Nanobody variants against a bacterial cupin domain protein

The target is a cupin domain protein from bacteria, with the sequence: MLIDFEQLDETEIKNFYGGTQSTYARMFADESNRIMRGRLAPGASIGPHTHETGSEIIFILSGTGKAFCGGATEALTPGMCHYCPKGHTHSLTADGAEALVFFAVVPQQ

The starting nanobody binder has the sequence: QLQLVESGGGLVQAGGSMRLSCAASRNIFFLTMGWHRQAPGKQRELVAKIIEVFTEYADSVKGRFTISRDNTKNTVYLQMNSLKVEDTAVYYCAAYNTSTKADYWGQGTQVTVSS

Co-folded model of the target and the binder:
Amino acid sequence: MLIDFEQLDETEIKNFYGGTQSTYARMFADESNRIMRGRLAPGASIGPHTHETGSEIIFILSGTGKAFCGGATEALTPGMCHYCPKGHTHSLTADGAEALVFFAVVPQQ
Amino acid sequence: QLQLVESGGGLVQAGGSMRLSCAASRNIFFLTMGWHRQAPGKQRELVAKIIEVFTEYADSVKGRFTISRDNTKNTVYLQMNSLKVEDTAVYYCAAYNTSTKADYWGQGTQVTVSS
Repeated sequence: MLIDFEQLDETEIKNFYGGTQSTYARMFADESNRIMRGRLAPGASIGPHTHETGSEIIFILSGTGKAFCGGATEALTPGMCHYCPKGHTHSLTADGAEALVFFAVVPQQ
Repeated sequence: QLQLVESGGGLVQAGGSMRLSCAASRNIFFLTMGWHRQAPGKQRELVAKIIEVFTEYADSVKGRFTISRDNTKNTVYLQMNSLKVEDTAVYYCAAYNTSTKADYWGQGTQVTVSS
């Protein structure tokens, strides 16, 4: 199966998990995974949330940001992978001058 | 194949309340889920959508309707309060592989609101 994100419509999710501004996402999901390409404008964020039945894997494609996870702040630049283990709480913020663009998977575990 | 079965429709007086249920045949935990409705002679319209824990509502139902899900039962609900005659429609449960296009539909359940 091919997921071509350029063929998917972008969905605006305002104040995702209580964050600032909006998350713009191109998503595919089935029984096992949620798979997305996401975009945060400068200063936008996805608020703190806990993955109870899976984990989240976020690979940074462009821009810069930070994640808060496990009591630590993680600076994120292109090529880095943020991993939120099952049962952990995390958040994501775009902190650069350009949009933070990322690939994310939430696998069921 | 994912199958969706609605229940809970029927006749209710204006100002009343009703809860619709949608049972899924498979795990819907990651899927975007929604309720649509089609009134006689009108196009089907989105009523409510739930993406994980985030909800969207049509303006005509904001503050009166609540979408929710119980992933342990693979079930989606629509709680409808302060019902109006204009809410009379066939209500359809929908599931989305993407967040914008419904890929799976239930058979529908009739809701009739009498004055």

All structures and outcomes described here are model predictions, and none has been checked by experiment.

1. Problem: What does F30T, in the binder's CDR1 loop, do to the starting design? Solution: Predicted affinity falls. F30 rests against target S32, N33, R34, V106, P107 and Q108, and its backbone hydrogen-bonds to R34. The threonine candidate cannot be placed reliably, but a small polar side chain probably covers too little of this patch. The starting design remains the current lead.

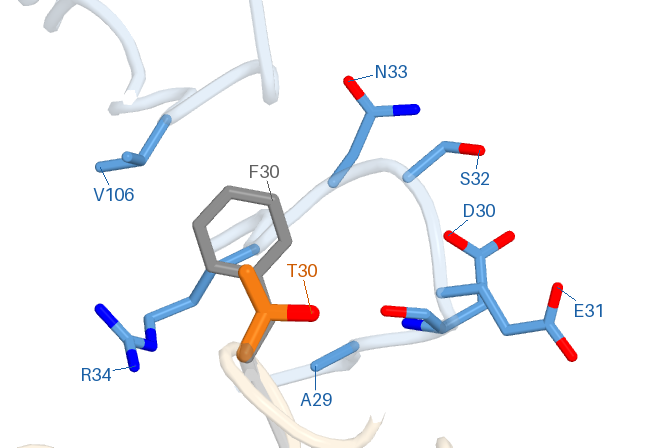
F30T overlaid on the lead's pose, with the old side chain in gray, the new one in orange, and target residues including N33, R34 and V106 in blue. Dashes in these pictures mark polar contacts in a single prediction; the text goes by what most predictions agree on, which may be fewer bonds.

2. Problem: How does F30G/I51A, spanning CDR1 and CDR2, compare with the current lead? Solution: It is far less likely to bind, by the model. Glycine removes the ring at position 30, while alanine shortens an isoleucine that only grazes target T11 and M27. No dependable complex emerges. Lost nonpolar surface is a plausible cause, though the two mutations cannot be separated.

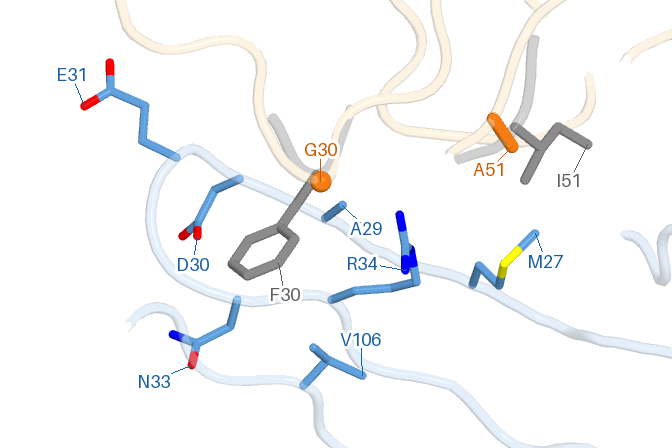
F30G/I51A overlaid on the lead's pose, near target M27, N33, R34 and V106.

3. Problem: What follows from R26H/F30E, both in CDR1? Solution: Predicted binding is greatly reduced. In the current lead, binder R26 forms a salt bridge with target E31. The candidate's placement is uncertain, but a mostly neutral histidine would be unlikely to keep that bridge, and glutamate would replace the ring with a negative charge near target D30 and E31. Either could contribute.

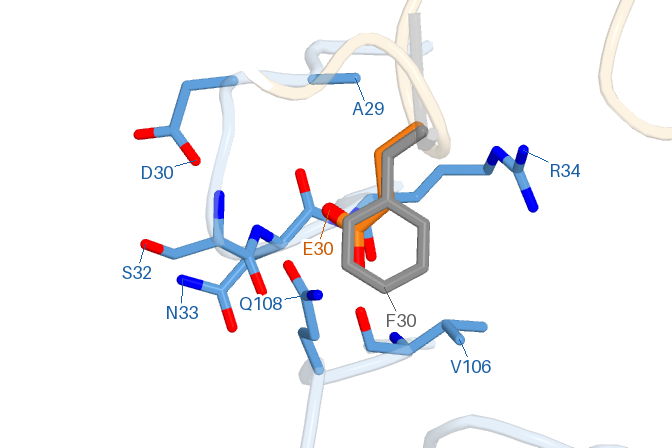
F30E overlaid on the lead's pose, near target D30, R34, V106 and Q108.

4. Problem: How does the CDR1 and CDR2 pair F30I/F54M fare? Solution: Predicted binding is essentially unchanged, so the current lead stays. Binder I30 keeps target N33, R34, V106 and Q108, along with the backbone hydrogen bond. Binder M54 retains target I13 but loses F16 and Y17. Neither position seems to require an aromatic ring when another hydrophobic side chain stands in.

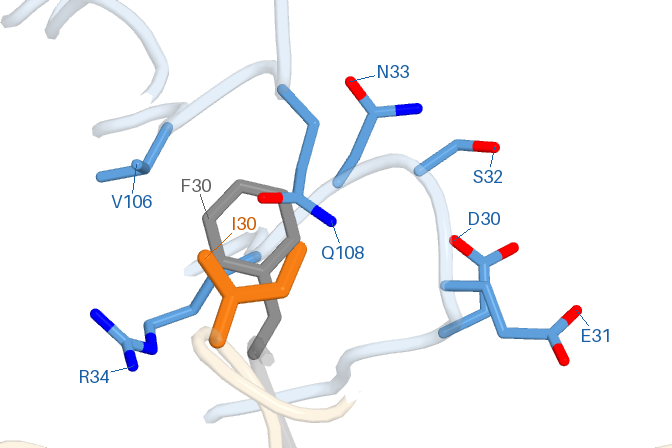
F30I among target S32, N33, R34, V106 and Q108.

5. Problem: What is the effect of T98Q in CDR3? Solution: Predicted affinity falls sharply. Binder T98 lies against target L8, and with glutamine the model finds no trustworthy arrangement. The longer side chain may fit poorly or disturb the loop, although the modest original contact does not explain so large a drop.

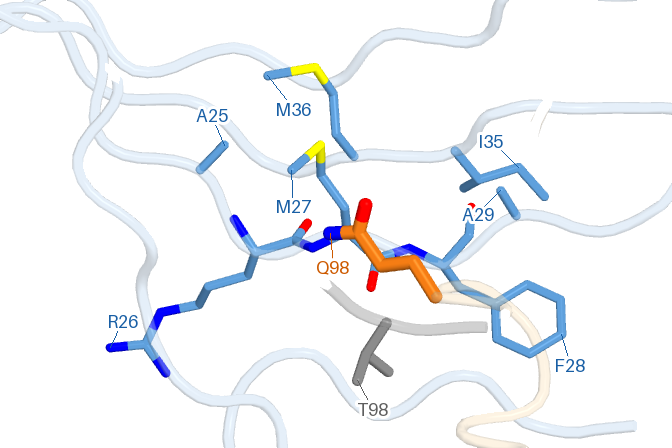
T98Q overlaid on the lead's pose, near target M27, F28 and A29.

6. Problem: What does T98M do at the same position? Solution: The model again makes binding far less likely. Methionine might seem a natural partner for target L8, which threonine touches, yet the candidate has no reliable pose. Since polar and nonpolar replacements both fare badly, threonine's short, branched shape may matter more than its polarity.

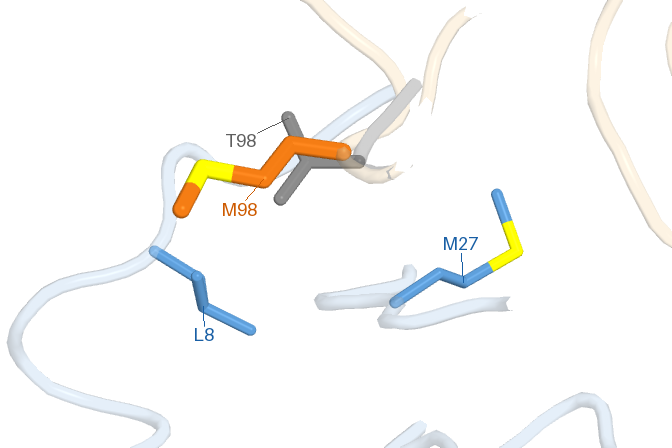
T98M with target L8 and M27.

7. Problem: How does E52S, in CDR2, change the prediction? Solution: Predicted binding is strongly reduced. Binder E52 makes a salt bridge with target R34 and a hydrogen bond to target Y17. Serine's contacts cannot be established, but it is uncharged and probably too short to serve these partners.

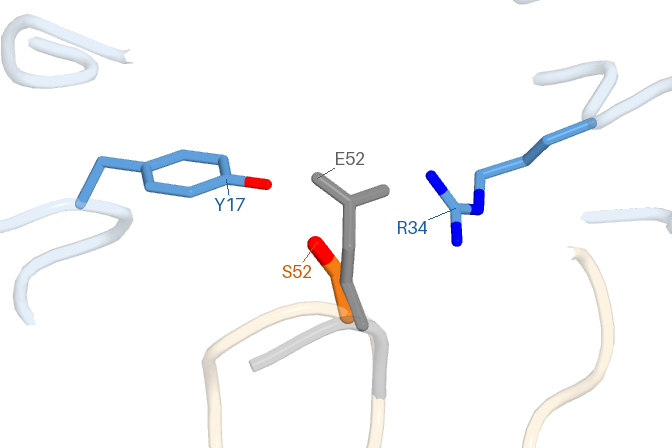
E52S overlaid on the lead's pose, beside target Y17 and R34.

8. Problem: What happens with E52W/T98D? Solution: Predicted affinity drops steeply, and the binding geometry is unresolved. Tryptophan cannot supply the charge that pairs binder E52 with target R34, while aspartate puts a charge where binder T98 meets nonpolar target L8. Both positions are sensitive when mutated alone, so either may be responsible.

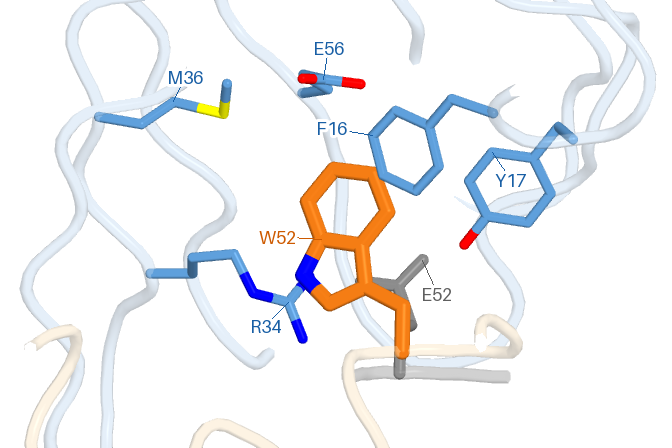
E52W overlaid on the lead's pose, near target F16, Y17, R34 and M36.

9. Problem: Where does F30L/I51F stand against the current lead? Solution: Predicted affinity rises, and this candidate becomes the current lead. Where I51 only skims the target, F51 settles against target F16, M27 and R34. Binder L30 covers less than phenylalanine but keeps target S32, N33, Q108 and the backbone bond to R34. Binder T100 also gains a hydrogen bond to target D9. The new ring plausibly fills spare space, though neither mutation is tested alone.

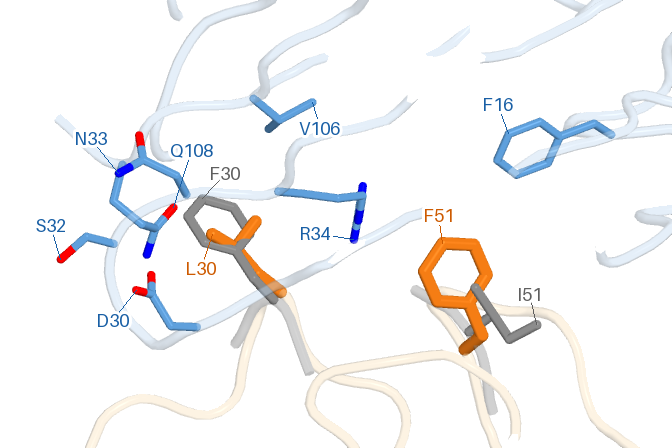
F30L/I51F with target F16, S32, N33, R34 and Q108.

10. Problem: What does F29N, in CDR1, do on this background? Solution: Predicted binding is improved, and the mutation is carried forward. Old and new residues alike only brush target R34, T53 and Q108, so local contacts do not explain the result. Elsewhere, binder L30 gains contact with target R34, and binder F51 and F54 with target I13, suggesting a small shift in how the nanobody sits.

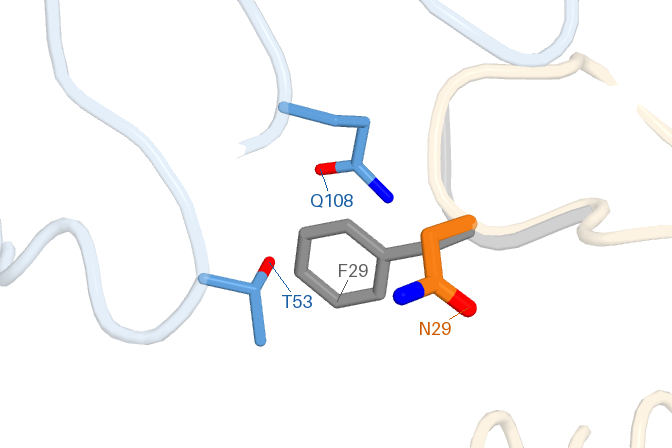
F29N near target T53 and Q108.

11. Problem: How does F51M, in CDR2, affect the design? Solution: Predicted affinity holds about level, and the current lead keeps F51. Methionine preserves contact with target F16 and M27 but gives up I13 and R34. In CDR3, binder S99 trades its hydrogen bond to target T11 for bonds to the backbone of D9 and M27, while binder T100 loses its bond to target D9. These changes may offset one another.

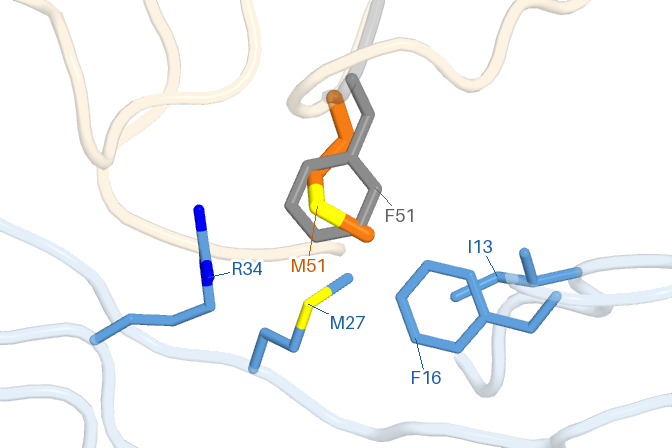
F51M with target I13, F16, M27 and R34.

12. Problem: What results from N27Y/L30N in CDR1? Solution: By the model, this candidate is less likely to bind. Binder N27 touches target E31 and hydrogen-bonds to Q108, whereas tyrosine hardly reaches either. Binder N30 gains a hydrogen bond to the backbone of target D30 but loses V106, Q108 and the backbone bond to R34. The loss fits a nonpolar preference at position 30, although tyrosine may share the blame.

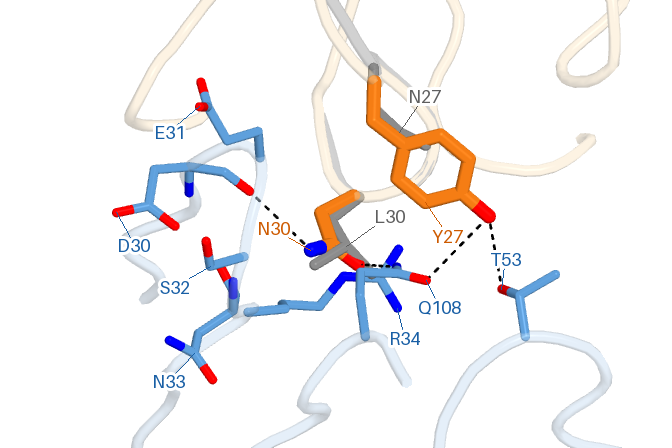
N27Y/L30N near target D30, E31, N33, R34 and Q108.

13. Problem: How does L30F/N97S, in CDR1 and CDR3, compare? Solution: Predicted binding is reduced. Binder F30 spreads over more surface, adding target S32 and P107, but lacks the backbone bond to R34. Binder S97 keeps the backbone pairing with target A29 while losing asparagine's further hydrogen bond to A29 and its contact with F28. Broader coverage apparently fails to repay these losses, and neither mutation is isolated.

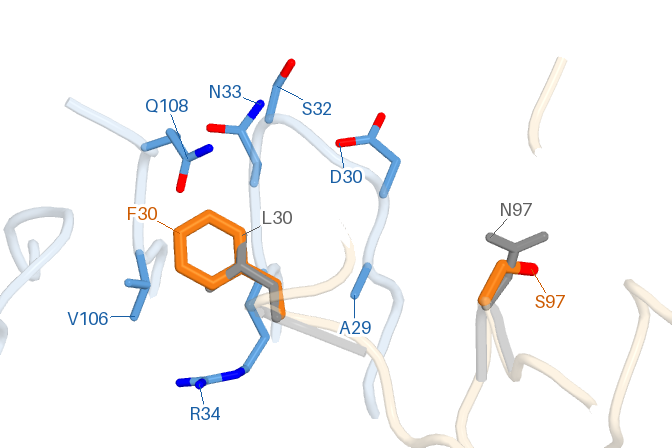
L30F/N97S with target A29, S32, N33, R34 and V106.

14. Problem: What is the effect of F54V in CDR2? Solution: The model rates this candidate more likely to bind, making it the current lead. Binder F54 leans on target I13, whereas valine meets target F16. A compact hydrophobic group may fit more comfortably beside that ring, though the exchange of partners alone does not establish why.

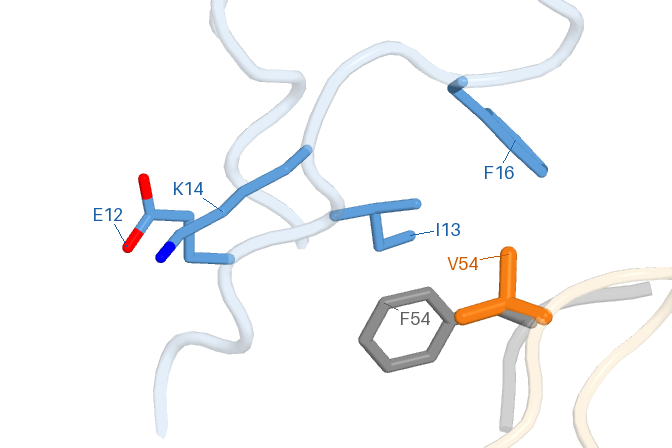
F54V near target I13, K14 and F16.

15. Problem: What does E52V do in the same loop? Solution: Predicted affinity falls. Valine touches target Y17 but loses glutamate's hydrogen bond to it, the salt bridge with R34 and the contact with F16. CDR3 gains contacts with target L8 and M27, while binder N29 and T100 lose hydrogen bonds to target T53 and D9, respectively. As with serine and tryptophan, the missing carboxylate is a likely cause.

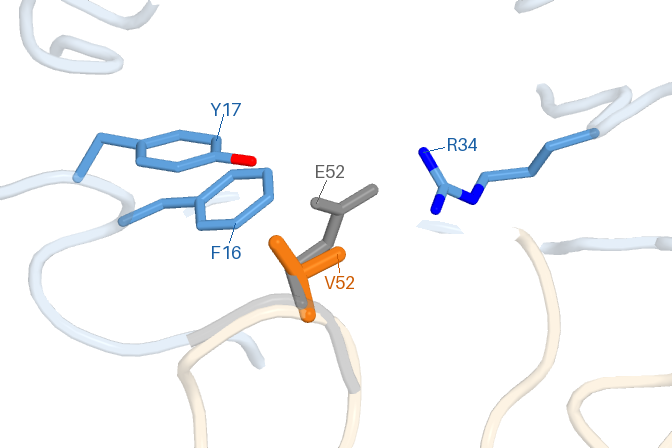
E52V beside target F16, Y17 and R34.

16. Problem: How does the CDR3 pair N97R/S99A fare? Solution: Predicted binding is about the same, and neither mutation is kept. Binder R97 preserves contact with target F28 and the backbone pairing with A29, but not asparagine's additional bond. Binder A99 touches target T11 where serine hydrogen-bonds to it. The backbone pairing may matter more here than those side-chain bonds.

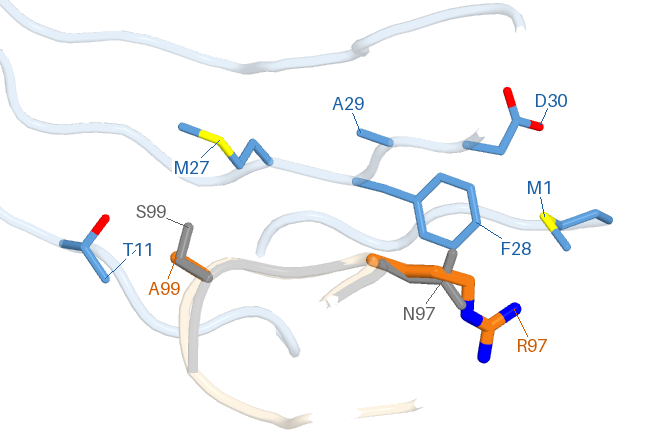
N97R/S99A with target T11, M27, F28 and A29.

17. Problem: What follows from N29Q in CDR1? Solution: The candidate is about as likely to bind, by the model, so N29 stays. Both amides hydrogen-bond to target T53, suggesting that either length is accommodated. Binder N27 loses its bond to target Q108 with no evident net cost.

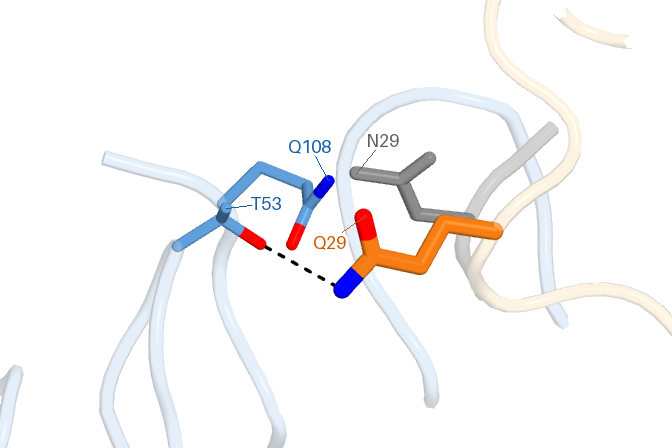
N29Q with target T53 and Q108.

18. Problem: How does N27H, also in CDR1, compare with the current lead? Solution: Predicted affinity shows no clear change, and N27 is retained. Histidine loses asparagine's hydrogen bond to target Q108 and makes only glancing contact with it and E31. Binder N29 picks up a bond to target Q108, which may compensate.

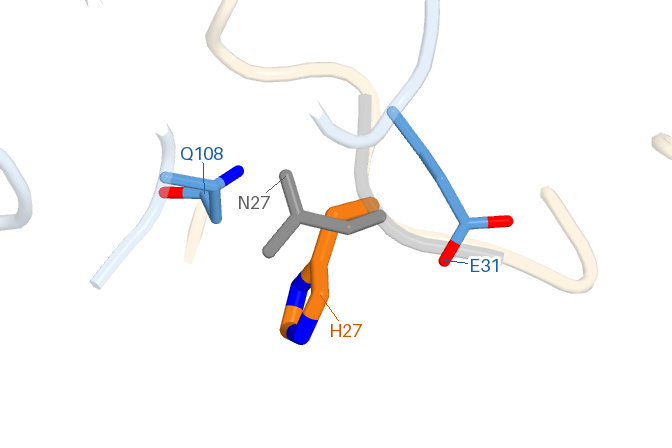
N27H near target E31 and Q108.

The best design overall carries F29N/F30L/I51F/F54V, and its predicted binding is far better than that of the start, with a confidently modelled interface. Its sequence is: QLQLVESGGGLVQAGGSMRLSCAASRNINLLTMGWHRQAPGKQRELVAKIFEVVTEYADSVKGRFTISRDNTKNTVYLQMNSLKVEDTAVYYCAAYNTSTKADYWGQGTQVTVSS

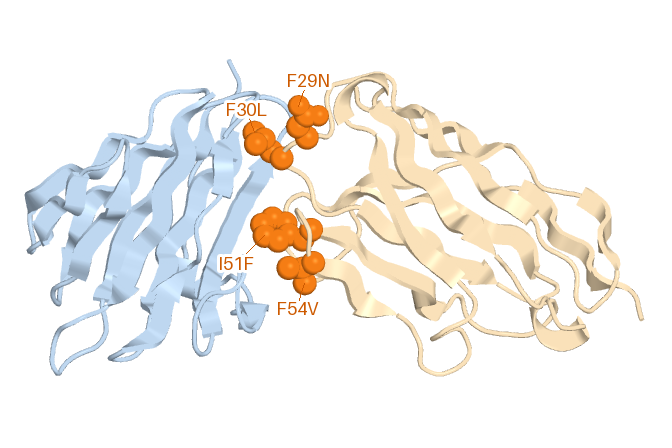
The final complex, with the target in pale blue, the binder in pale orange and the side chains that differ from the start as orange spheres.

Against this target, the predictions favor a binder that surrounds target R34 with both charge and nonpolar surface. Glutamate at binder position 52 pairs with that arginine and hydrogen-bonds to target Y17. Position 51 suits a large hydrophobic residue, phenylalanine or methionine, against target F16 and M27, while compact valine is preferred to phenylalanine at 54. Position 30 suits a sizeable hydrophobic side chain such as leucine, with its backbone bonded to target R34.

Around this core, the favored design pairs binder R26 with target E31, sets binder L31 against target A29 and D30, and rests binder V53 on target Y17. It has an amide at position 29 near target T53, a backbone pairing between position 97 and target A29, and threonine at 98. Binder positions 27, 97 and 99 tolerate some substitutions. The predictions argue against removing the carboxylate at 52, lengthening the side chain at 98, or placing a tiny, polar or charged residue at 30.